# Mutations on a Minibinder for a YbjQ Family Protein

The target is a YbjQ family protein from Roseobacteraceae.

Target sequence: MREIFKEEDILATCSRCKQSHFGMLQLKAGLCADCRKKIEVEENERKVKKATLSNRSEIEKLILTTESGSNFSIDKRLGIVSAECAFGMNIFKDLFSGVRDVVGGRSSAVQSVLRDSRKIVLDELRDEAFELGADAVVAIDFEYVDLSNSGNMILLVANGTAVTLKN

Starting binder sequence: GRRRPVEFAERQLNPSTRQLLARADGRLYGLLIHRPRGRIYALEGDADGPILRARSLSPPLDDEELERQAARYIEAFLAFVEALAQ

The two are predicted to dock like this:
Amino acid sequence: MREIFKEEDILATCSRCKQSHFGMLQLKAGLCADCRKKIEVEENERKVKKATLSNRSEIEKLILTTESGSNFSIDKRLGIVSAECAFGMNIFKDLFSGVRDVVGGRSSAVQSVLRDSRKIVLDELRDEAFELGADAVVAIDFEYVDLSNSGNMILLVANGTAVTLKN
Amino acid sequence: GRRRPVEFAERQLNPSTRQLLARADGRLYGLLIHRPRGRIYALEGDADGPILRARSLSPPLDDEELERQAARYIEAFLAFVEALAQ
């Protein structure tokens, strides 16, 4: 109900959204307040997205290798980085499903889980090393720890030395 | 207003390794207390998947300190599981 404002309604059109707004004082440079806010948000989102994409490109360039650090011209050793994940085939099903699965994992299924697990820990090593300002993680080592004494649940541990490299 | 379904399990995987797991909303959460390495891990992953991400919550601890820290993390995890059920 806007009866008391009809006499004071001076409608002006926003150049972006083409909607009418109350009074010419609500427009700046031909734009309403809502459109000014939307443009500002859109510009901020583009800046954040560009910075995020740049960080991902820099992270992906970070060298991960099992090679000894002695094969590199190391500037600084920033510290040890570690990443872990746990995987298991039948134990999780038995724990929550209530039905024991007597079928062991097939060779291709086990290999797929191992590959995915190594990818996960390597990605985490890369992220941790990037936060330290590293150029590389050298001397990466994988350790498989049997958590169940039957091979049904494994902790995969990856360790390495985060370093900066000389030009 | 009712409690949400949350499944909880605790087990001794072997004499030196204790695991707590909770399942809610398609996710798995857990603690892994591993005496041989002297570490406590937070676990998280998809309920349907065979892989849990693990994050070490401590540097390597001796047995006495590990027991003390494990008790603290178990209490925190049980509180988290109760919050999931709210």

Every structure and every verdict on binding below is computed, not measured in a laboratory.

## N14→S and G49→S

Problem: The starting design is the current lead. Binder N14, on strand 1, makes a side-chain H-bond to the backbone of the target's L147 and rests against the target's N149. Binder G49, in a loop, only grazes the target's F92. What happens when both become serine?

Solution: The double mutant is predicted to bind better than the current lead, and it becomes the new one. The gain does not come from stronger contacts at the mutated sites: S14 loses the H-bond and lies only lightly against the target's L147, S148 and N149, while S49 sits near R100. Elsewhere, binder L13 reaches the target's S148, and binder R23 makes a side-chain H-bond to the backbone of the target's S97. One possible reason is that serine makes the loop at 49 less flexible than glycine does, but the contacts do not settle which mutation helps.

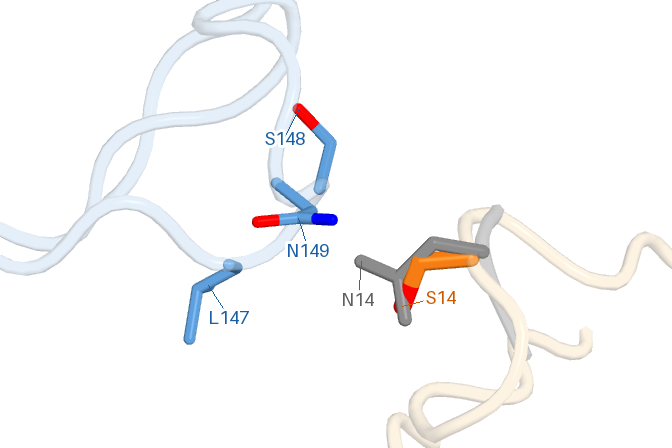
Close-up of N14→S, with the old binder laid onto the new pose: old side chain gray, new one orange, and the target's L147, S148 and N149 blue. Throughout, dashed lines are the polar contacts of just the one model drawn; only those that persist from model to model count as bonds in the text.

## G1→S, Q19→L and L52→A

Problem: Binder G1 touches nothing on the target. Binder Q19, on strand 2, lies near the target's M153 without a firm contact. Binder L52, on strand 5, shares a backbone H-bond with the target's A86 and covers the target's F92. How does the triple mutant compare with the current lead?

Solution: It is a better predicted binder and is carried forward. L19 now sits firmly against the target's M153, and A52 keeps both the backbone H-bond and the contact with F92 despite its smaller side chain. S1 still touches nothing. Binder Y29 also gains the target's F22, and binder L43 gains A86. A likely contributor is the match between nonpolar L19 and nonpolar M153, though the three mutations are not separated.

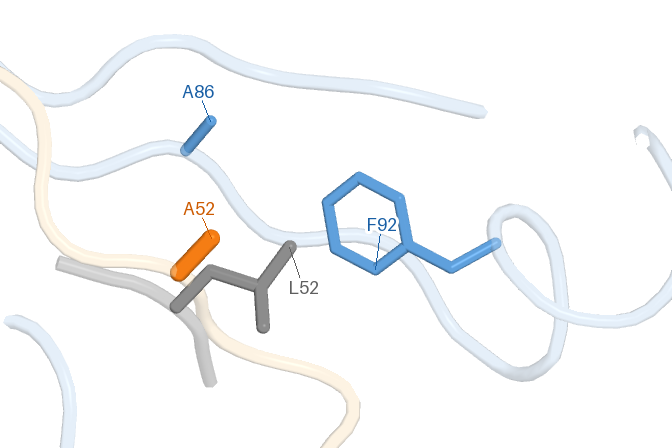
Close-up of L52→A with the target's A86 and F92.

## F8→L, Y73→K and A83→R

Problem: Binder F8, on strand 1, brushes the target's F96. Binder Y73, on the helix, touches the target's F5, D9 and I10, with side-chain H-bonds to D9 and to the backbone of I4 and K6. Binder A83, further along the helix, is free of the target. Does this mutant beat the current lead?

Solution: The three mutations together are predicted to be tolerated, with binding about the same, so the lead stays as it is. K73 keeps contact with the target's D9 and I10 but loses all the H-bonds. R83 forms a salt bridge with the target's E7, and L8 still only brushes F96. Perhaps the new charge pair offsets what is lost at 73.

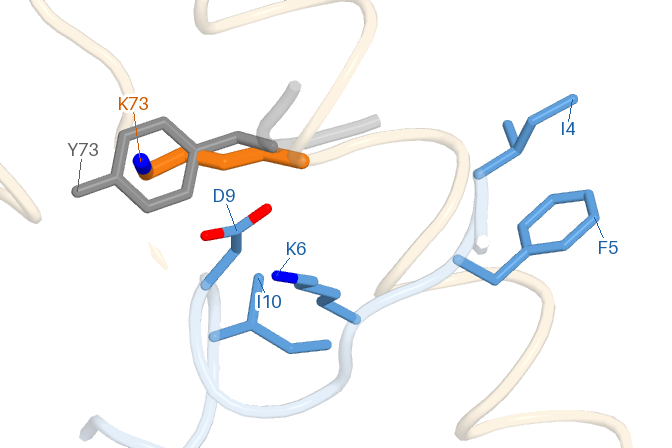
Close-up of Y73→K with the target's I4, F5, K6, D9 and I10.

## A54→W

Problem: Binder A54, on strand 5, shares a backbone H-bond with the target's E84 and lies against E84 and C85. What does the largest natural side chain do here?

Solution: The mutation is predicted to be severely damaging, far worse than the current lead, and it is dropped. The model no longer places the binder reliably, so no new contacts can be read. The likely reason is size: tryptophan may be too bulky for a place where alanine sits close to the target's strand.

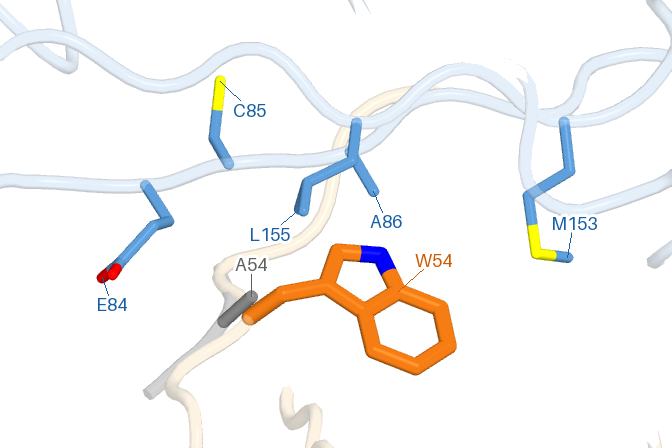
Close-up of A54→W with the target's E84, C85, A86, M153 and L155.

## L43→I and A54→F

Problem: The same A54 now becomes phenylalanine, while binder L43, on strand 4, which rests on the target's A86, becomes isoleucine. Is a smaller aromatic ring acceptable?

Solution: This mutant is computed to be unfavorable against the current lead, which remains. F54 keeps the backbone H-bond with E84 and even adds contacts with the target's A86, L147 and L155. I43, however, loses A86 and only skims F22 and L25, while binder L21 loses F92 and binder I51 loses F87. Bulk at 54 may disturb its neighbors, but the change at 43 could also contribute.

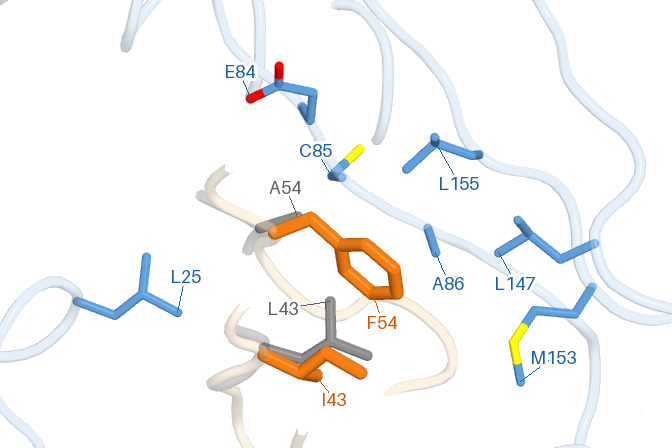
Close-up of A54→F and L43→I with the target's L25, E84, C85, A86, L147, M153 and L155.

## I51→V and Q69→R

Problem: Binder I51, on strand 5, fills a nonpolar patch, touching the target's C85, F87, V113, D116, S117 and I120. Binder Q69, on the helix, touches the target's I4 and makes a side-chain H-bond to the backbone of F5. What do a trimmed side chain and a new charge do?

Solution: The pair is a poorer predicted binder than the current lead and goes no further. V51 retains C85, F87 and I120 but loses V113, D116 and S117. R69 makes no lasting contact at all. The smaller valine probably fills less of the patch, and the lost H-bond at 69 may cost as well; the two effects cannot be divided.

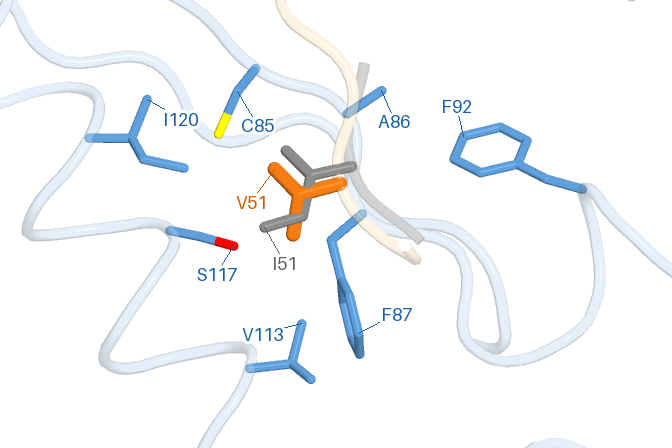
Close-up of I51→V with the target's C85, A86, F87, F92, V113, S117 and I120.

## R23→A

Problem: Binder R23, on strand 2, lies against the target's F96. Is its long, charged side chain worth keeping?

Solution: Replacing it is predicted to be advantageous, and the R23→A mutant becomes the current lead. A23 still touches F96. In the nearby loop, binder A47 and S49 gain backbone H-bonds with the target's K93 and F92, and binder P50 reaches I91. Binder R11 and L21 each lose a contact, with L95 and F92. Being small and uncharged, alanine may simply suit the nonpolar surface of F96 better.

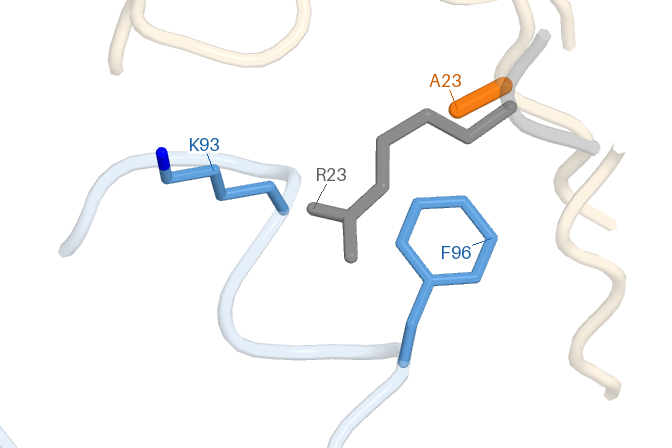
Close-up of R23→A with the target's K93 and F96.

## P15→L and L32→R

Problem: Binder P15, in a loop, sits loosely by the target's N149. Binder L32, on strand 3, rests on the target's L147. Can this edge accept a leucine and an arginine?

Solution: The double mutant is predicted to bind far worse than the current lead, which is kept. Its placement on the target is unreliable, so the contacts offer no explanation. A plausible cause is the charge that R32 brings to nonpolar L147, but P15→L is not tested separately.

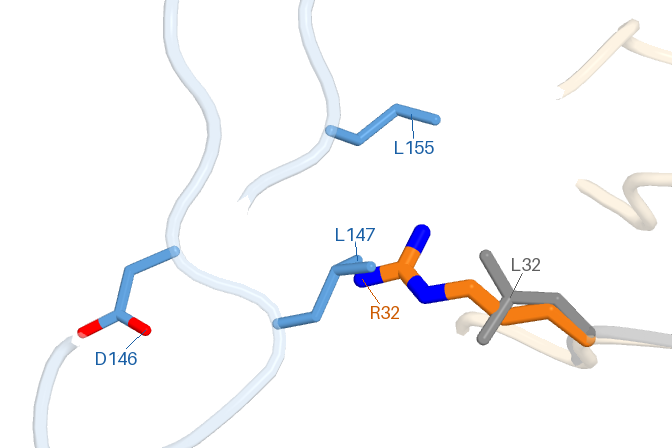
Close-up of L32→R, with the mutant laid onto the earlier design's pose, and the target's D146, L147 and L155.

## L43→F, L57→M and L61→I

Problem: Three binder leucines change to other nonpolar residues. L43, on strand 4, touches the target's A86; L57 and L61, in loops, touch D9 and I4 respectively. Does keeping the nonpolar character suffice?

Solution: It does not appear to: the triple mutant is computed to be highly unfavorable, and the lead is unchanged. F43 holds A86 and adds M153, but M57 leaves D9 for a slight touch on I4, and I61 loses the target entirely. The backbone H-bond between binder A47 and the target's K93 also disappears. Side-chain shape probably matters here as well as polarity, though no single mutation can be blamed.

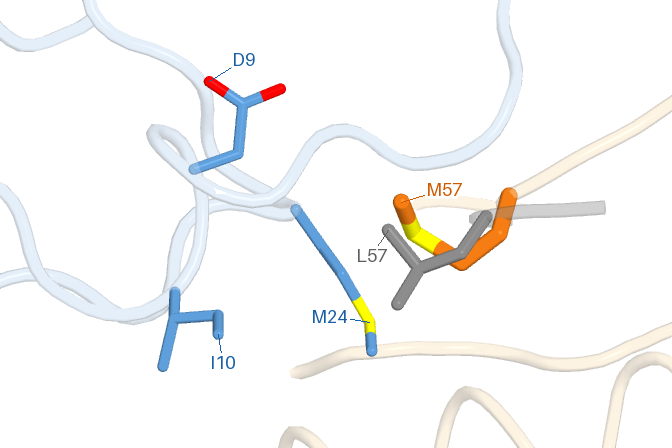
Close-up of L57→M with the target's D9, I10 and M24.

## R72→M

Problem: Binder R72, on the helix, forms a salt bridge with the target's E3 and lies against F5. What if the charge gives way to a flexible nonpolar chain?

Solution: Predicted binding is about the same, so the mutation is tolerated but the current lead keeps R72. M72 gives up the salt bridge and touches the target's M1, I4 and F5 instead. The added nonpolar contact may compensate for the lost charge pair.

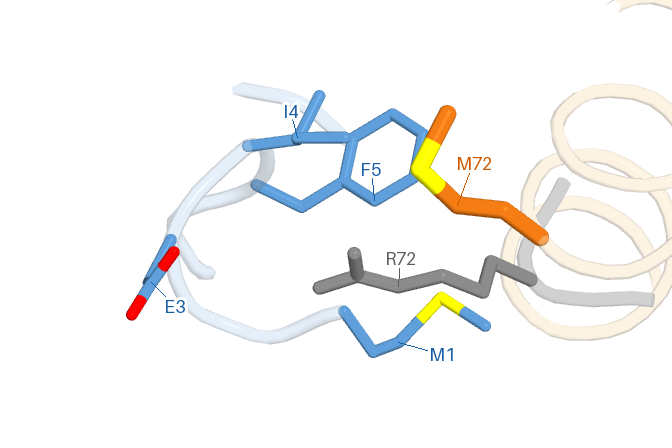
Close-up of R72→M with the target's M1, E3, I4 and F5.

## L13→M, D48→M and I51→Y

Problem: Binder L13, on strand 1, rests on the target's L147. Binder D48, in a loop, lies against K93. Binder I51 is again in its patch, beside C85, F87, V113, D116 and I120. How does this mutant fare?

Solution: It is a far poorer predicted binder than the current lead and is set aside. Y51 gains an H-bond to the target's D116 and a contact with S117 but loses F87. M13 moves from L147 to I91 and S148, and M48 touches nothing. Losing a negative charge beside positive K93 may be part of the cost, but the three changes remain entangled.

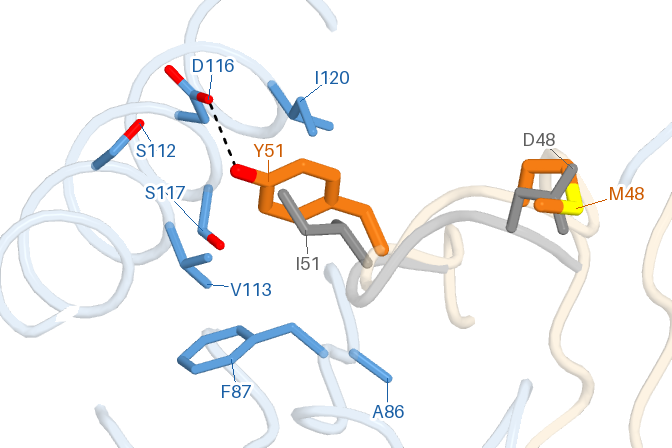
Close-up of I51→Y and D48→M with the target's A86, F87, S112, V113, D116, S117 and I120.

## A22→Y and Y73→F

Problem: Binder A22, on strand 2, skims the target's F96. Binder Y73 touches F5, D9 and I10, with side-chain H-bonds to D9 and to the backbone of K6. What follows when one site gains a hydroxyl-bearing ring and the other loses its hydroxyl?

Solution: The mutant is predicted to bind worse, and the current lead stands. F73 keeps F5 and I10 but loses D9 and both H-bonds, as expected without the hydroxyl. Y22 gains nothing beyond a light touch on F96. The backbone H-bonds from binder A47 and S49 also vanish, so the loss at 73 need not be the whole story.

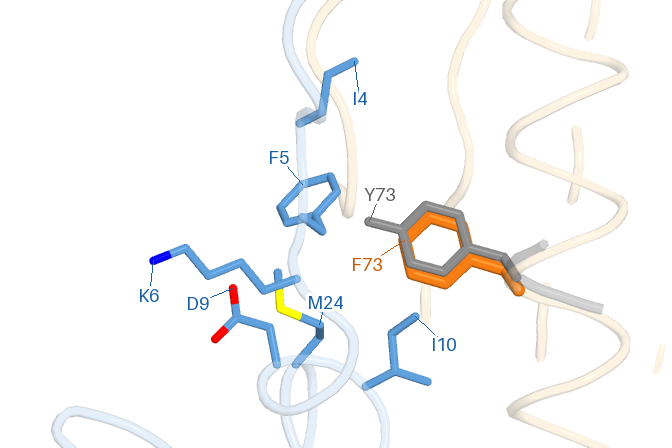
Close-up of Y73→F with the target's I4, F5, K6, D9, I10 and M24.

## S49→G and A52→P

Problem: Binder S49 now shares a backbone H-bond with the target's F92. Binder A52 shares one with A86 and touches F92. Can the loop return to glycine while the strand takes a proline?

Solution: The combination is predicted to be severely damaging, and the lead is retained. G49 loses its H-bond with F92 and drifts near R100. P52 still shows the backbone H-bond with A86 and touches both A86 and F92, so its own contacts do not explain the drop. Proline's rigid ring may suit a strand poorly, and glycine may loosen the loop; the pair does not show which matters more.

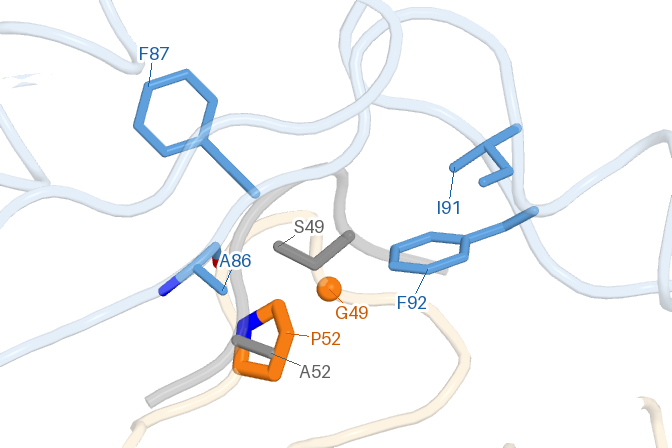
Close-up of A52→P and S49→G with the target's A86, F87, I91 and F92.

## S49→P

Problem: Here binder S49, with its backbone H-bond to the target's F92, changes alone. Does a stiffer loop help?

Solution: No: the mutation is computed to be very unfavorable compared with the current lead, which stays. P49 loses the H-bond and comes only slightly near the target's V113. Binder A47 loses its backbone H-bond with K93 too. Proline has no backbone N–H and bends the chain in a restricted way, which probably disrupts this stretch.

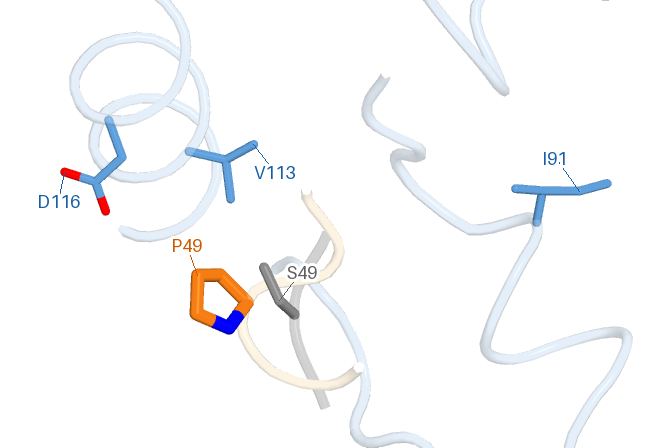
Close-up of S49→P with the target's I91, V113 and D116.

## A22→R and R72→M

Problem: R72→M returns, this time with an arginine at binder position 22, where alanine skims the target's F96. R72 still pairs with E3 and touches F5. Do the two work together?

Solution: They are predicted to bind worse than the current lead, so neither is adopted. M72 keeps F5 but loses E3, and R22 only skims F96. The backbone H-bonds of binder A47 and S49 are lost. Because R72→M alone is about neutral, suspicion falls on A22→R or on the combination; a charge beside nonpolar F96 is a reasonable explanation.

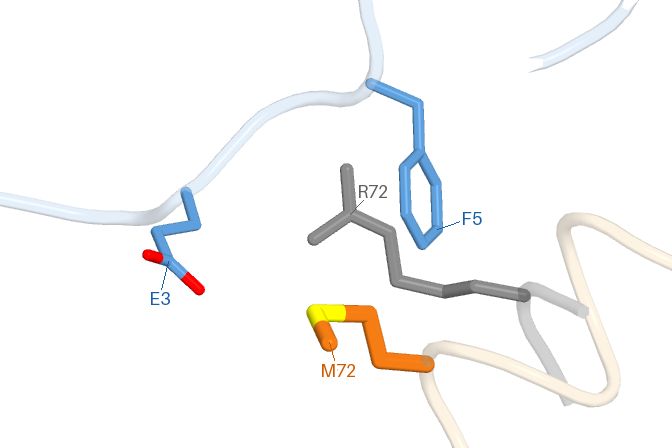
Close-up of R72→M with the target's E3 and F5.

## L31→Y

Problem: Binder L31, on strand 3, comes only lightly near the target's I10. Does a larger aromatic residue find more to hold?

Solution: The mutation is predicted to be tolerated, about equal to the current lead, which does not change. Y31 makes no lasting contact with the target, and binder A42 and L43 lose F22 and A86. The position probably matters little because its side chain hardly meets the target either way.

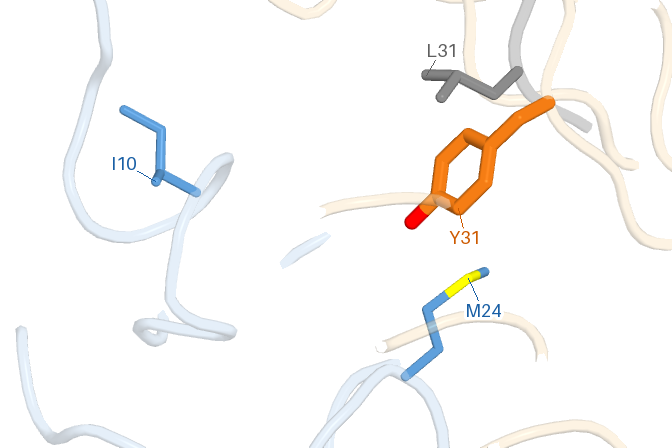
Close-up of L31→Y with the target's I10 and M24.

## F8→E, A22→M and S56→Q

Problem: Binder F8 and A22 both skim the target's F96, from strands 1 and 2. Binder S56, on strand 5, skims E84. Are such light contacts free to change?

Solution: Not in this combination, which is a far poorer predicted binder than the current lead and is discarded. E8 and Q56 keep only their slight touches, and M22 has none. Binder A47 and S49 lose their backbone H-bonds, and T17 loses L147. A negative charge beside nonpolar F96 is a plausible cause, but the mutations are not isolated.

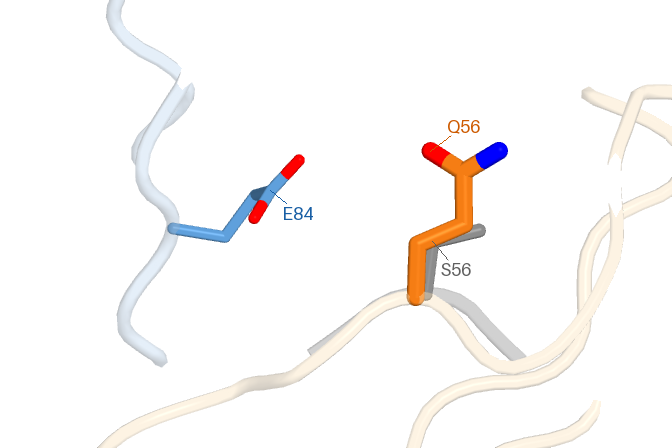
Close-up of S56→Q with the target's E84.

## R68→E

Problem: Binder R68, on the helix, makes no lasting contact with the target. Does reversing its charge matter?

Solution: Hardly: predicted binding is about the same, and the current lead remains. E68 only comes near the target's M1. With so little contact before or after, a small effect is unsurprising.

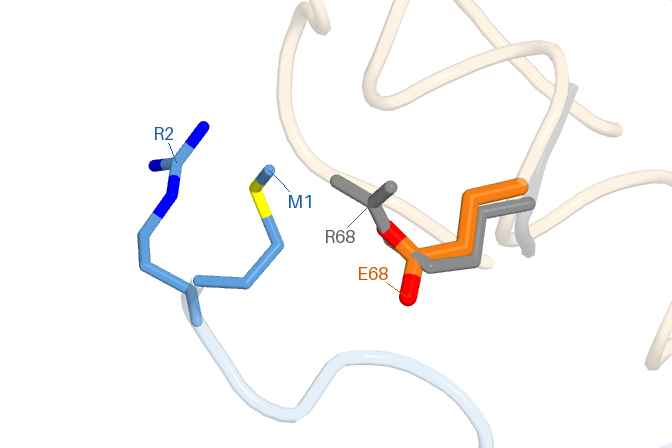
Close-up of R68→E with the target's M1 and R2.

## The final design

The overall best is the R23→A mutant, which also carries G1→S, N14→S, Q19→L, G49→S and L52→A. It is predicted to bind far better than the starting design.

Final binder sequence: SRRRPVEFAERQLSPSTRLLLAAADGRLYGLLIHRPRGRIYALEGDADSPIARARSLSPPLDDEELERQAARYIEAFLAFVEALAQ

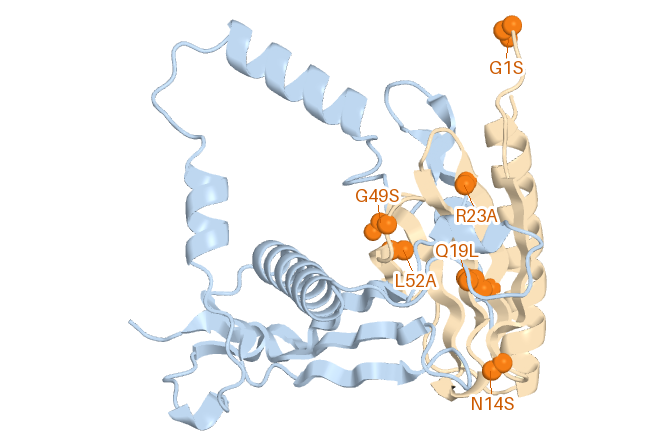
The whole final complex, target pale blue and binder pale orange, with the side chains that differ from the start as orange spheres.

## What this target wants from a binder

The predictions favor a strand that lies close to the target's E84–G88 stretch. Binder A52 and A54 share backbone H-bonds with A86 and E84, and small side chains suit both places. Tryptophan at 54 is far worse by itself; phenylalanine there and proline at 52 also fail, but only in company. At 51, isoleucine fills the patch around C85, F87, V113 and I120. Valine and tyrosine appear only in losing combinations, so that preference is less certain.

The neighboring loop matters through its backbone. Serine at 49 accompanies H-bonds to F92, and proline there is clearly disfavored; glycine looks doubtful. Around F96, the predictions favor a small, uncharged residue at 23, and probably at 22. Leucines at 19 and 32 offer nonpolar contact to M153 and L147, and a charge at 32 is best avoided, though its test included a second change.

On the helix, Y73 and Q69 supply H-bonds near the target's N-terminal segment, but their value is not isolated. Position 72 accepts arginine or methionine, while 31 and 68 tolerate change. Binder R37 and R53 form salt bridges with E143 and E124; keeping them is sensible, though neither is tested. Overall, the predictions favor nonpolar side chains against nonpolar patches, charges only opposite a partner, and little bulk or backbone stiffness where the strand and loop meet the target.